# Side chain by side chain: an antibody against a fungal carrier domain

The target was the carrier domain of nonribosomal peptide synthetase 2 from *Cochliobolus heterostrophus*, and the binder was an antibody Fv. All structures and binding changes here came from computational modelling, not measurement.

Target: EQWSKQEEKLRDVMLEALGADHESMSKNTSFYELGMDSISVIGVTQSLKQSGFTKVTTSMILQCPTIRRLAKSLAANS

Starting design: VH: QVQLVQSGAEVRKPGASVKVSCKASGDTSGISFFSWVRQAPGQGLEWMGSIVHGYDVTAYAQKFQGRVTITADESTSTAYMELSSLRSEDTAIYYCARSDVPYLYFDSWGKGTLVTVSS VL: DIQMTQSPSTLSASIGDRVTITCRASEGIYKRFAWYQQKPGKAPKLLIYKASTLQSGAPSRFSGSGSGTDFTLTISSLQPDDFATYYCQQYLYKQWTFGGGTKLEIK

Backbone model:
């Protein structure tokens, strides 16, 4: 499966923030399955903003909780 | 570097309440996650609850649900923990600890506040 | 709740020894796992986070390993400053559970 540079960057930030293994995340893996919850999503949002995804919101992540869906949502807003 | 300064030791009788403060100073530019962890004499560490500063989002350990209230004052970078219906078993050192969200491991700790509950 | 089982509860060792402390989670926690060091009368201090990342300023003789449920703290050559109590901790979900501690004593 091929990953765009944006998708790879999103994955790397999410793995770091959620403390998950690289092998545990596909483009369709739910962040909730990796331990994201109402507290950690706040920090995930901040980490993504600090990494250059300045338009990301907590609501966006909660509604698009996979790399595929989040990347699509971010691309639609560019 | 974040420094955490806690309020001084407290003595209480059974049935009373106690409120301990924890003021953060230094590099607090990130979103602070404040946690309270206690340690009874000769015992291990016990997480009590946490708050995300600025978001008023809390989590409490089930053991303390209903007895502990954690709050924060954004203007002073201070977190508070109030424990009610005190019992002798609540005699412990109460630590505050902080992390940057999302990392959530405790990279800064206060020196602890001794709370003694005796009749 | 996720339980953290630490072993041994007490360990006697000599300066220069290789020391291993283990911790087991009751369910998978990925690498959302930390080790803390605590000396008598002092607050705990973060030693290792994300299972294997050494905290800035911690001695390189400390190392951590593991993922999922089984985690290990290793001190490659024990020094006098290392006699302390060590606690493991998970930080998955909203539970922040600690192990019972391992007291490392001079033999």

Numbering runs sequentially along each chain. Residues marked heavy or light belong to the antibody, and all others to the target.

The starting design lay across two neighbouring surfaces. Heavy I31, F33, V52, Y55 and V57 gathered around the target's hydrophobic I39 and I42, while heavy CDR3 reached E16, S40, G43 and S47. The light chain covered E16–D21 and E33–I39, with salt bridges from light K50 to E16 and light K31 to D21. This was the first working design.

## 1. Heavy P102W/light K94H

Heavy P102 rested against G43 and S47. Light K94 lay along D37 and I39, hydrogen-bonding to S38 and, through its backbone, to D37. The mutant was predicted to bind far less avidly than the working design. It had no reliable pose; tryptophan's bulk or histidine's shorter reach could have been responsible.

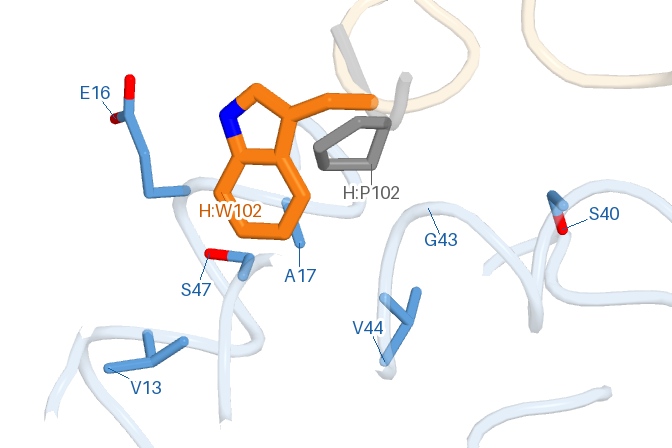
Heavy P102W near G43 and S47, with the old side chain gray, the new one orange and target residues blue, as in all close-ups. The close-ups each come from a single predicted structure, whose polar contacts are dashed; the text goes by what most predictions agree on, which may be fewer bonds.

## 2. Light Y30Q/K50L

Light Y30 touched A20 and L34 and hydrogen-bonded to the E33 backbone, while light K50 paired with E16. This mutant was a much weaker predicted binder, and its placement was uncertain. Removing both an aromatic ring and a salt bridge offered two plausible causes.

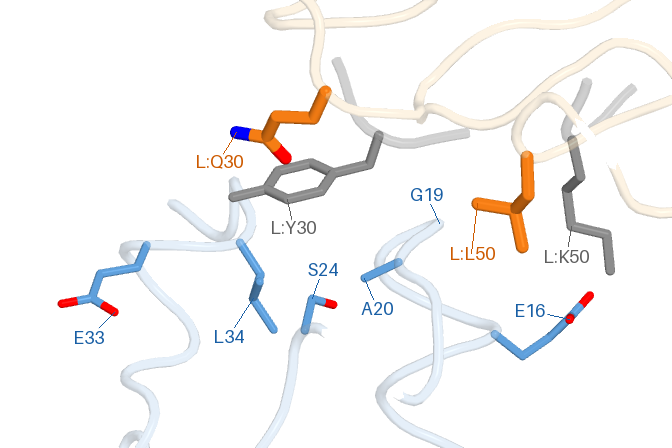
Light Y30Q/K50L with E16, A20, E33 and L34.

## 3. Light R32K

Light R32 sat against L18 and G19. Under this replacement, predicted binding was far worse, with no dependable pose. Lysine kept the positive charge, so the loss suggested a need for arginine's longer reach or its flat guanidinium group, which can donate several hydrogen bonds.

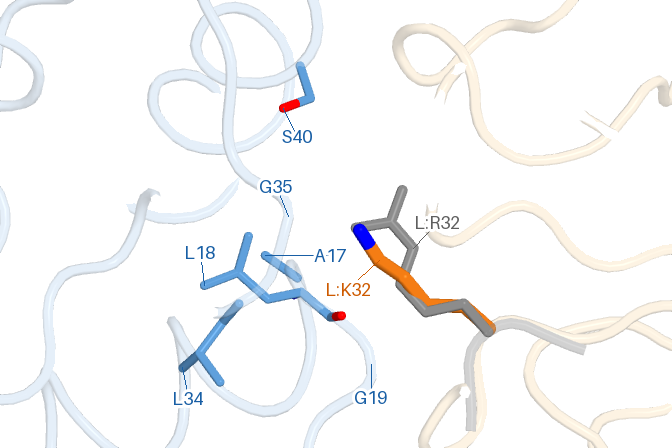
Light R32K beside A17, L18 and G19.

## 4. Heavy Y55R/L104F

Heavy Y55 leaned on I42, and heavy L104 on S40. Grafting these replacements onto the working design greatly loosened its modelled grip. No clear binding geometry emerged. Arginine may have suited the greasy I42 poorly, or phenylalanine may have crowded S40.

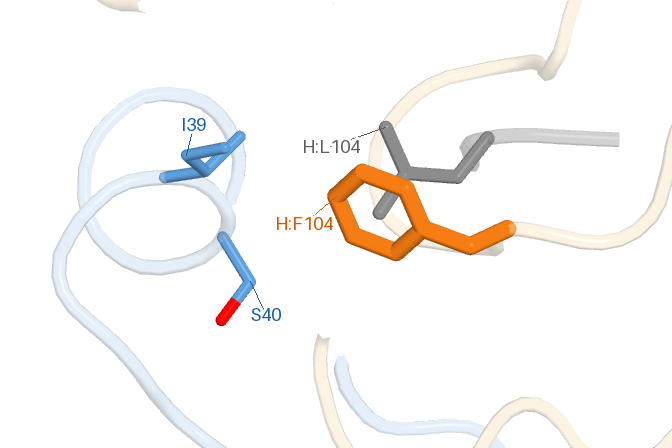
Heavy L104F next to I39 and S40.

## 5. Heavy V52A

Heavy V52 contacted both I39 and I42. The alanine mutant was expected to bind much less avidly, and could not be placed with confidence. Trimming away two methyl groups probably left a gap in the hydrophobic cluster around those isoleucines.

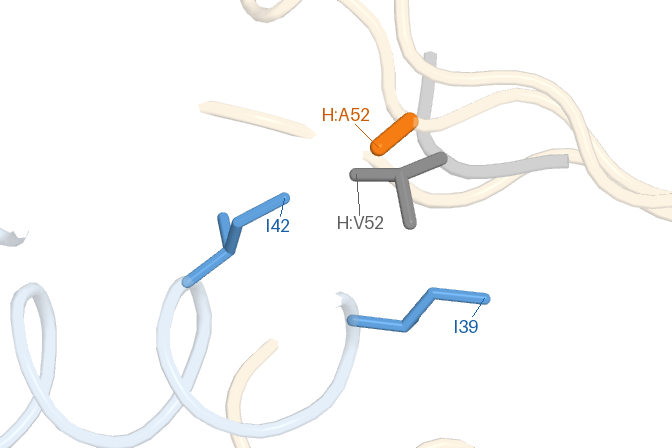
Heavy V52A facing I39 and I42.

## 6. Heavy A59I/P102Y

Heavy A59 only grazed I39, while heavy P102 met the helix at G43 and S47. The mutant came out as a far weaker predicted binder, without a settled pose. A large ring at heavy 102 had now failed twice, hinting at limited room, though each time alongside another replacement.

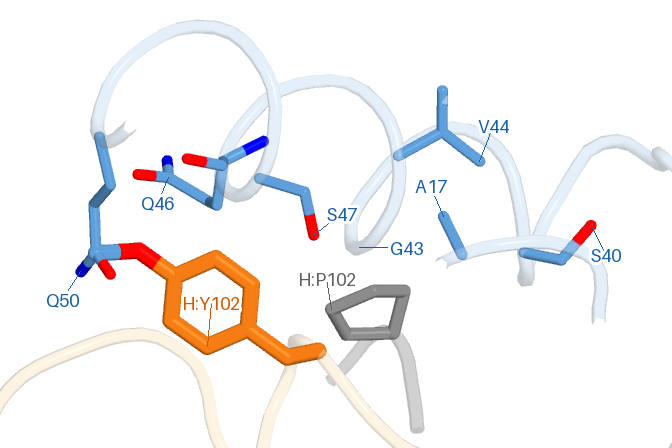
Heavy P102Y near G43, Q46, S47 and Q50.

## 7. Light K31Y/K94Y

Light K31 formed a salt bridge with D21 and a backbone hydrogen bond with G19. Light K94 held D37–I39. With tyrosine at both positions, computed binding was much worse and the pose unresolved. Losing two positive charges beside target aspartates was a plausible cause.

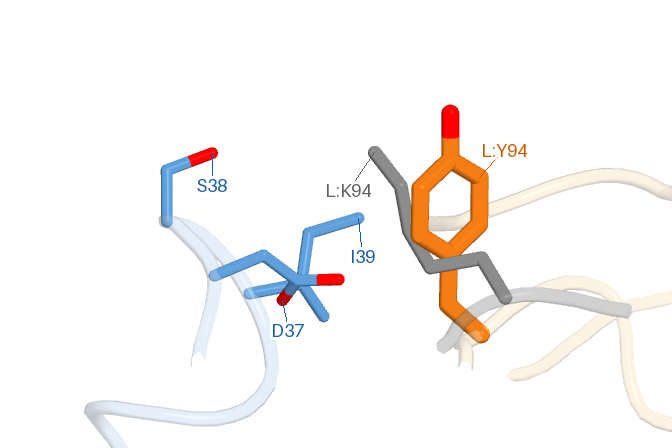
Light K94Y alongside D37, S38 and I39.

## 8. Light Y30A/Y93Q

Light Y30 spanned A20, E33 and L34, and light Y93 covered G35. Introducing this pair loosened the predicted grip, though less severely than the earlier replacements had. The pose was again doubtful. Losing either ring could have reduced coverage of the target's surface.

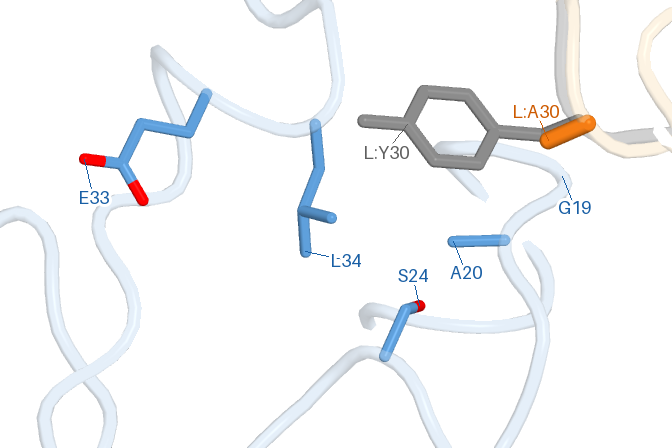
Light Y30A laid onto the earlier design's pose, near A20, E33 and L34.

## 9. Heavy A59Y/light Y30W

Heavy A59 was at the fringe of I39, and light Y30 lay against A20 and L34. The mutant was predicted to bind far less avidly, and no convincing complex formed. Both side chains grew, so crowding at either site was possible.

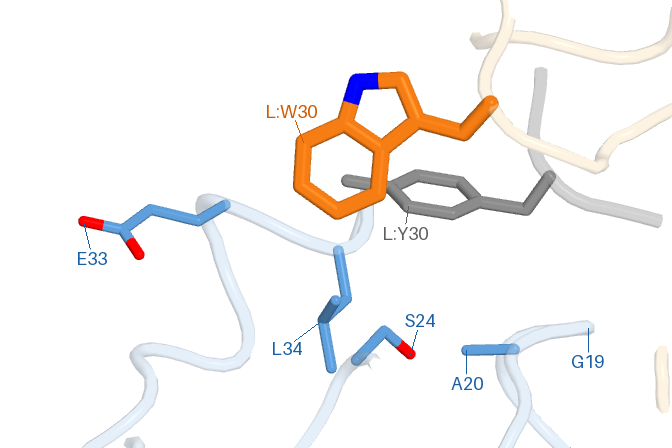
Light Y30W with G19, A20, S24 and L34.

## 10. Heavy Y55R/light L92I

Heavy Y55 covered I42, and light L92 touched G35. This mutant was a much weaker binder in the model, with no trustworthy pose. A second loss involving heavy Y55R cast suspicion on a charge beside I42, although isoleucine's branching near the backbone might also have disturbed light CDR3.

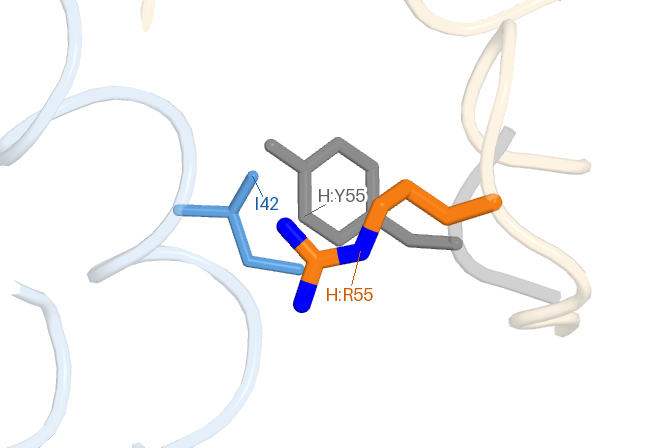
Heavy Y55R beside I42.

## 11. Heavy P102Q

Heavy P102 lay on G43 and S47 but could donate no hydrogen bonds. Under this replacement, predicted binding was far better, and the mutant became the working design.

Heavy Q102 rested on G43 and Q46 and hydrogen-bonded to S47 and Q50. A slender, flexible amide apparently suited this polar helix face, which the bulky rings may not have done. The interface also shifted: heavy V57 gained I39, heavy V101 left G43, and light Y30 lost its bond to E33.

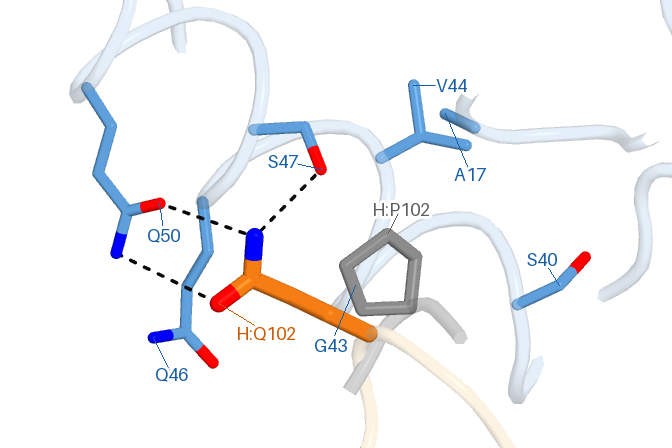
Heavy P102Q with G43, Q46, S47 and Q50.

## 12. Heavy V101H/light K31Q

In the new working design, heavy V101 touched I42, and light K31 merely brushed G19. Adding this pair sharply loosened the predicted grip and left the pose uncertain. With light K31 contributing little contact, the larger, polar histidine beside I42 was the likelier culprit, though it was not tested alone.

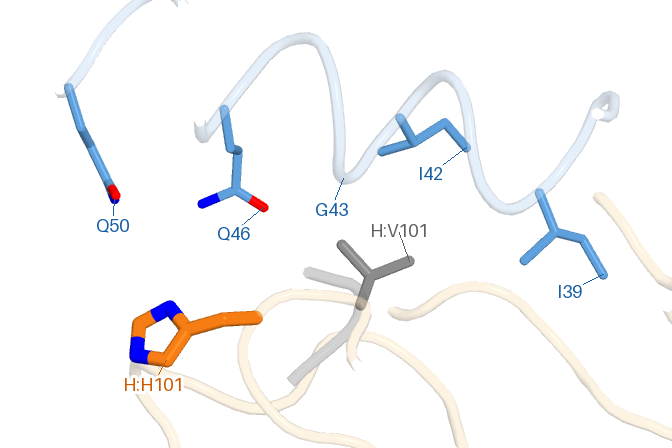
Heavy V101H laid onto the earlier design's pose, near I39, I42 and G43.

## 13. Light Y30F/L92Y

Light Y30 still contacted A20 and L34, while light L92 only skimmed L34 and G35. The mutant was expected to bind more avidly, and both replacements were carried forward.

Light F30 spread across G19, A20, D21, S24 and L34. Light Y92 settled against L34 and G35 and hydrogen-bonded to the backbone of E33 and G35. Shedding an idle hydroxyl may have let the first ring sit closer, while the second found polar partners. Their separate contributions remained unknown.

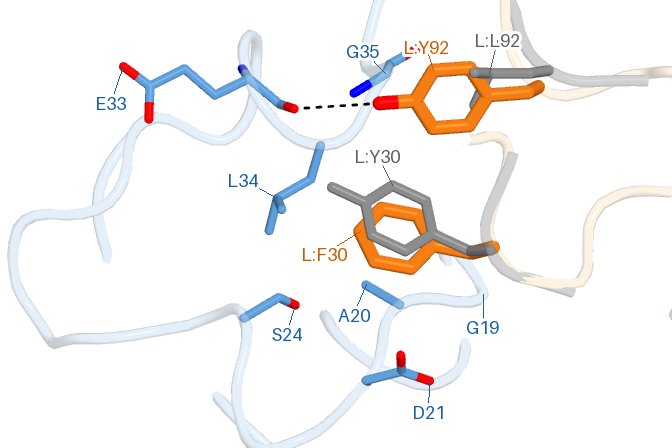
Light Y30F/L92Y with G19, A20, D21, S24 and E33–G35.

## 14. Heavy Y103R/light W96L

Heavy Y103 no longer had a steady target contact, and light W96 touched I39. This mutant was a stronger predicted binder and became the working design.

Neither new side chain engaged the target consistently. Instead, heavy L104 and light K94 picked up I39, light K94 regained its hydrogen bond to S38, and light Y93 lost G35. Removing the tryptophan may have let its neighbours close in, but the contacts did not reveal which replacement helped.

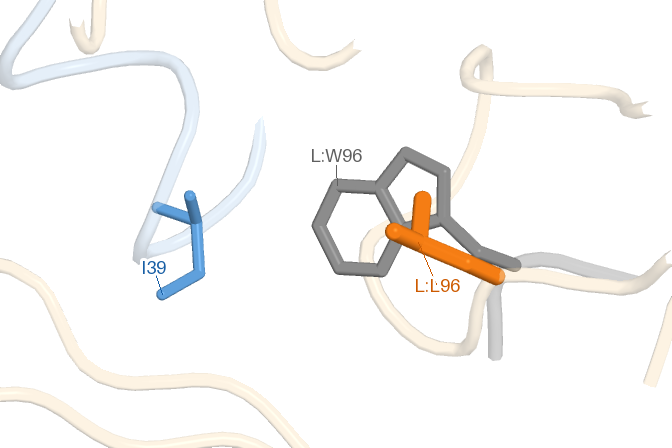
Light W96L near I39.

## 15. Light R32K/Y93S

Light R32 now lay on L18 and hydrogen-bonded to the backbone of A17 and L18. Light Y93 made only glancing contact with D37. Under these replacements, modelled binding was far worse.

Light K32 kept L18 and touched G19 but lost the A17 bond, while light S93 stayed marginal. Elsewhere, heavy L104 lost I39, light F30 lost G19, and light Y92 lost its bond to G35. Since light R32K had already failed alone, it was the main suspect: lysine seemed unable to bridge both backbone groups.

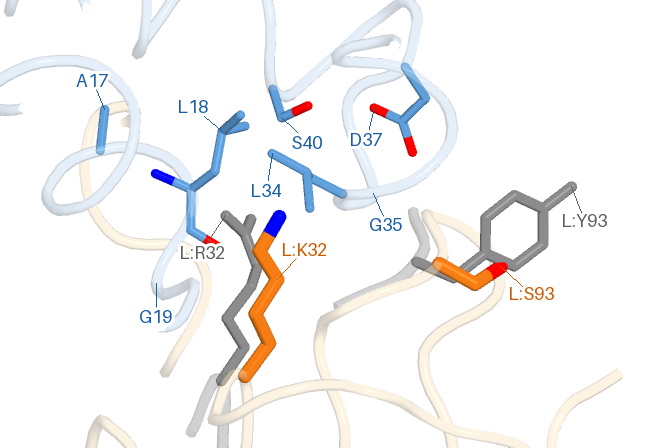
Light R32K/Y93S with A17, L18, G19 and D37.

## 16. Light K94R

Light K94 ran along D37 and I39, with a hydrogen bond to S38 and another from its backbone to D37. Grafting in arginine greatly loosened the computed grip, leaving no credible pose. The charge was preserved, so this site probably depended on lysine's narrower shape.

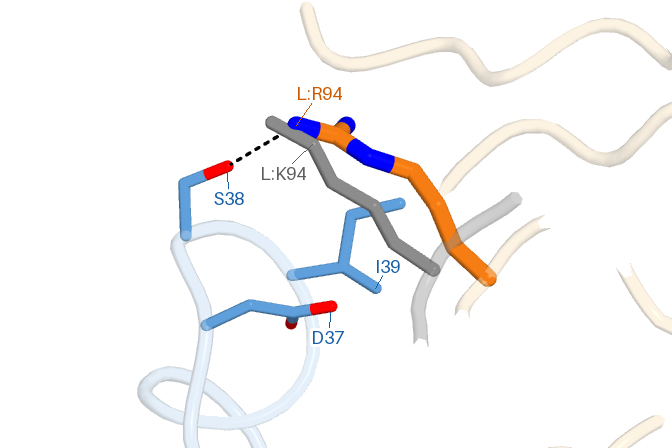
Light K94R against D37, S38 and I39.

## 17. Heavy T58L/light F30V

Heavy T58 scarcely reached I39, whereas light F30 covered G19–D21, S24 and L34. The mutant was predicted to bind much less avidly, and its position was unclear. Valine was probably too short to span the ring's patch, though heavy T58L may also have contributed.

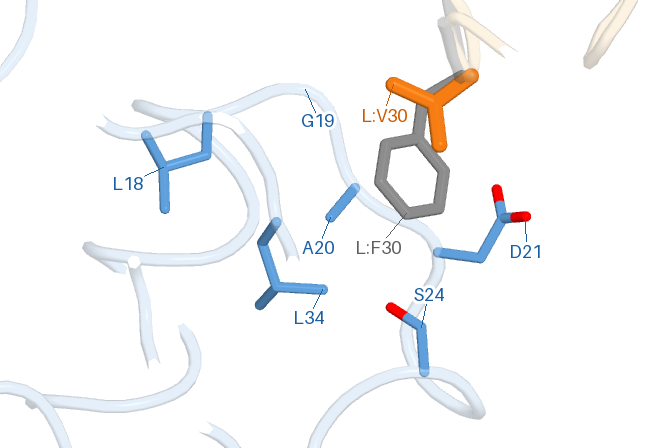
Light F30V laid onto the earlier design's pose, near G19, A20, D21, S24 and L34.

## 18. Light R32G/K94R

Light R32 anchored the A17–L18 backbone, and light K94 held D37–I39. This mutant was a far weaker predicted binder, with no reliable pose. Light K94R had been damaging by itself, and deleting the arginine side chain at light 32 probably did nothing to compensate.

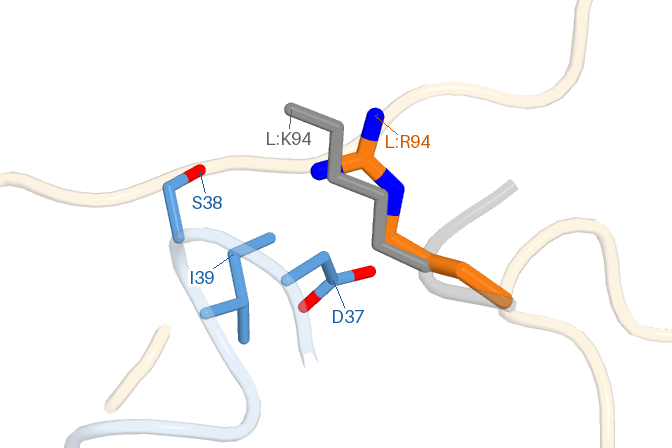
Light K94R with D37, S38 and I39.

## What the target wants

The best design was mutant 14, carrying heavy P102Q/Y103R and light Y30F/L92Y/W96L. It had a confidently modelled interface and was predicted to bind far better than the starting design.

Final design: VH: QVQLVQSGAEVRKPGASVKVSCKASGDTSGISFFSWVRQAPGQGLEWMGSIVHGYDVTAYAQKFQGRVTITADESTSTAYMELSSLRSEDTAIYYCARSDVQRLYFDSWGKGTLVTVSS VL: DIQMTQSPSTLSASIGDRVTITCRASEGIFKRFAWYQQKPGKAPKLLIYKASTLQSGAPSRFSGSGSGTDFTLTISSLQPDDFATYYCQQYYYKQLTFGGGTKLEIK

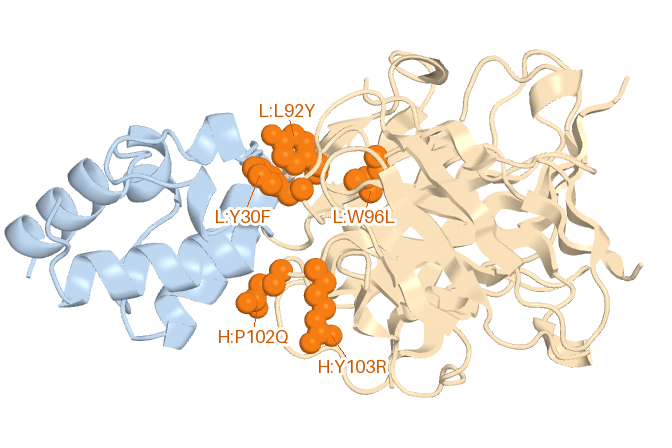
The final complex, with the target pale blue, the binder pale orange and side chains that differ from the start as orange spheres.

The predictions favored a snug hydrophobic cover over I39 and I42, supplied by heavy F33, V52, Y55, V57, V101 and L104. Further along that helix, they favored glutamine at heavy 102, reaching the polar S47 and Q50. This was the only gain traced to a single replacement.

On the light chain, they favored phenylalanine at 30 across the G19–S24 patch and L34, together with tyrosine at 92 bonding to the E33 and G35 backbone. Light 32 preferred arginine for the A17–L18 backbone, light 94 preferred lysine along D37–I39, and light K50 kept its salt bridge to E16.

The clearest things to avoid, each predicted to weaken binding on its own, were shrinking heavy V52 and treating lysine and arginine as interchangeable at light 32 or 94. Paired replacements added weaker warnings against large rings at heavy 102, charged or polar groups beside I42, and side chains much smaller or larger than phenylalanine at light 30.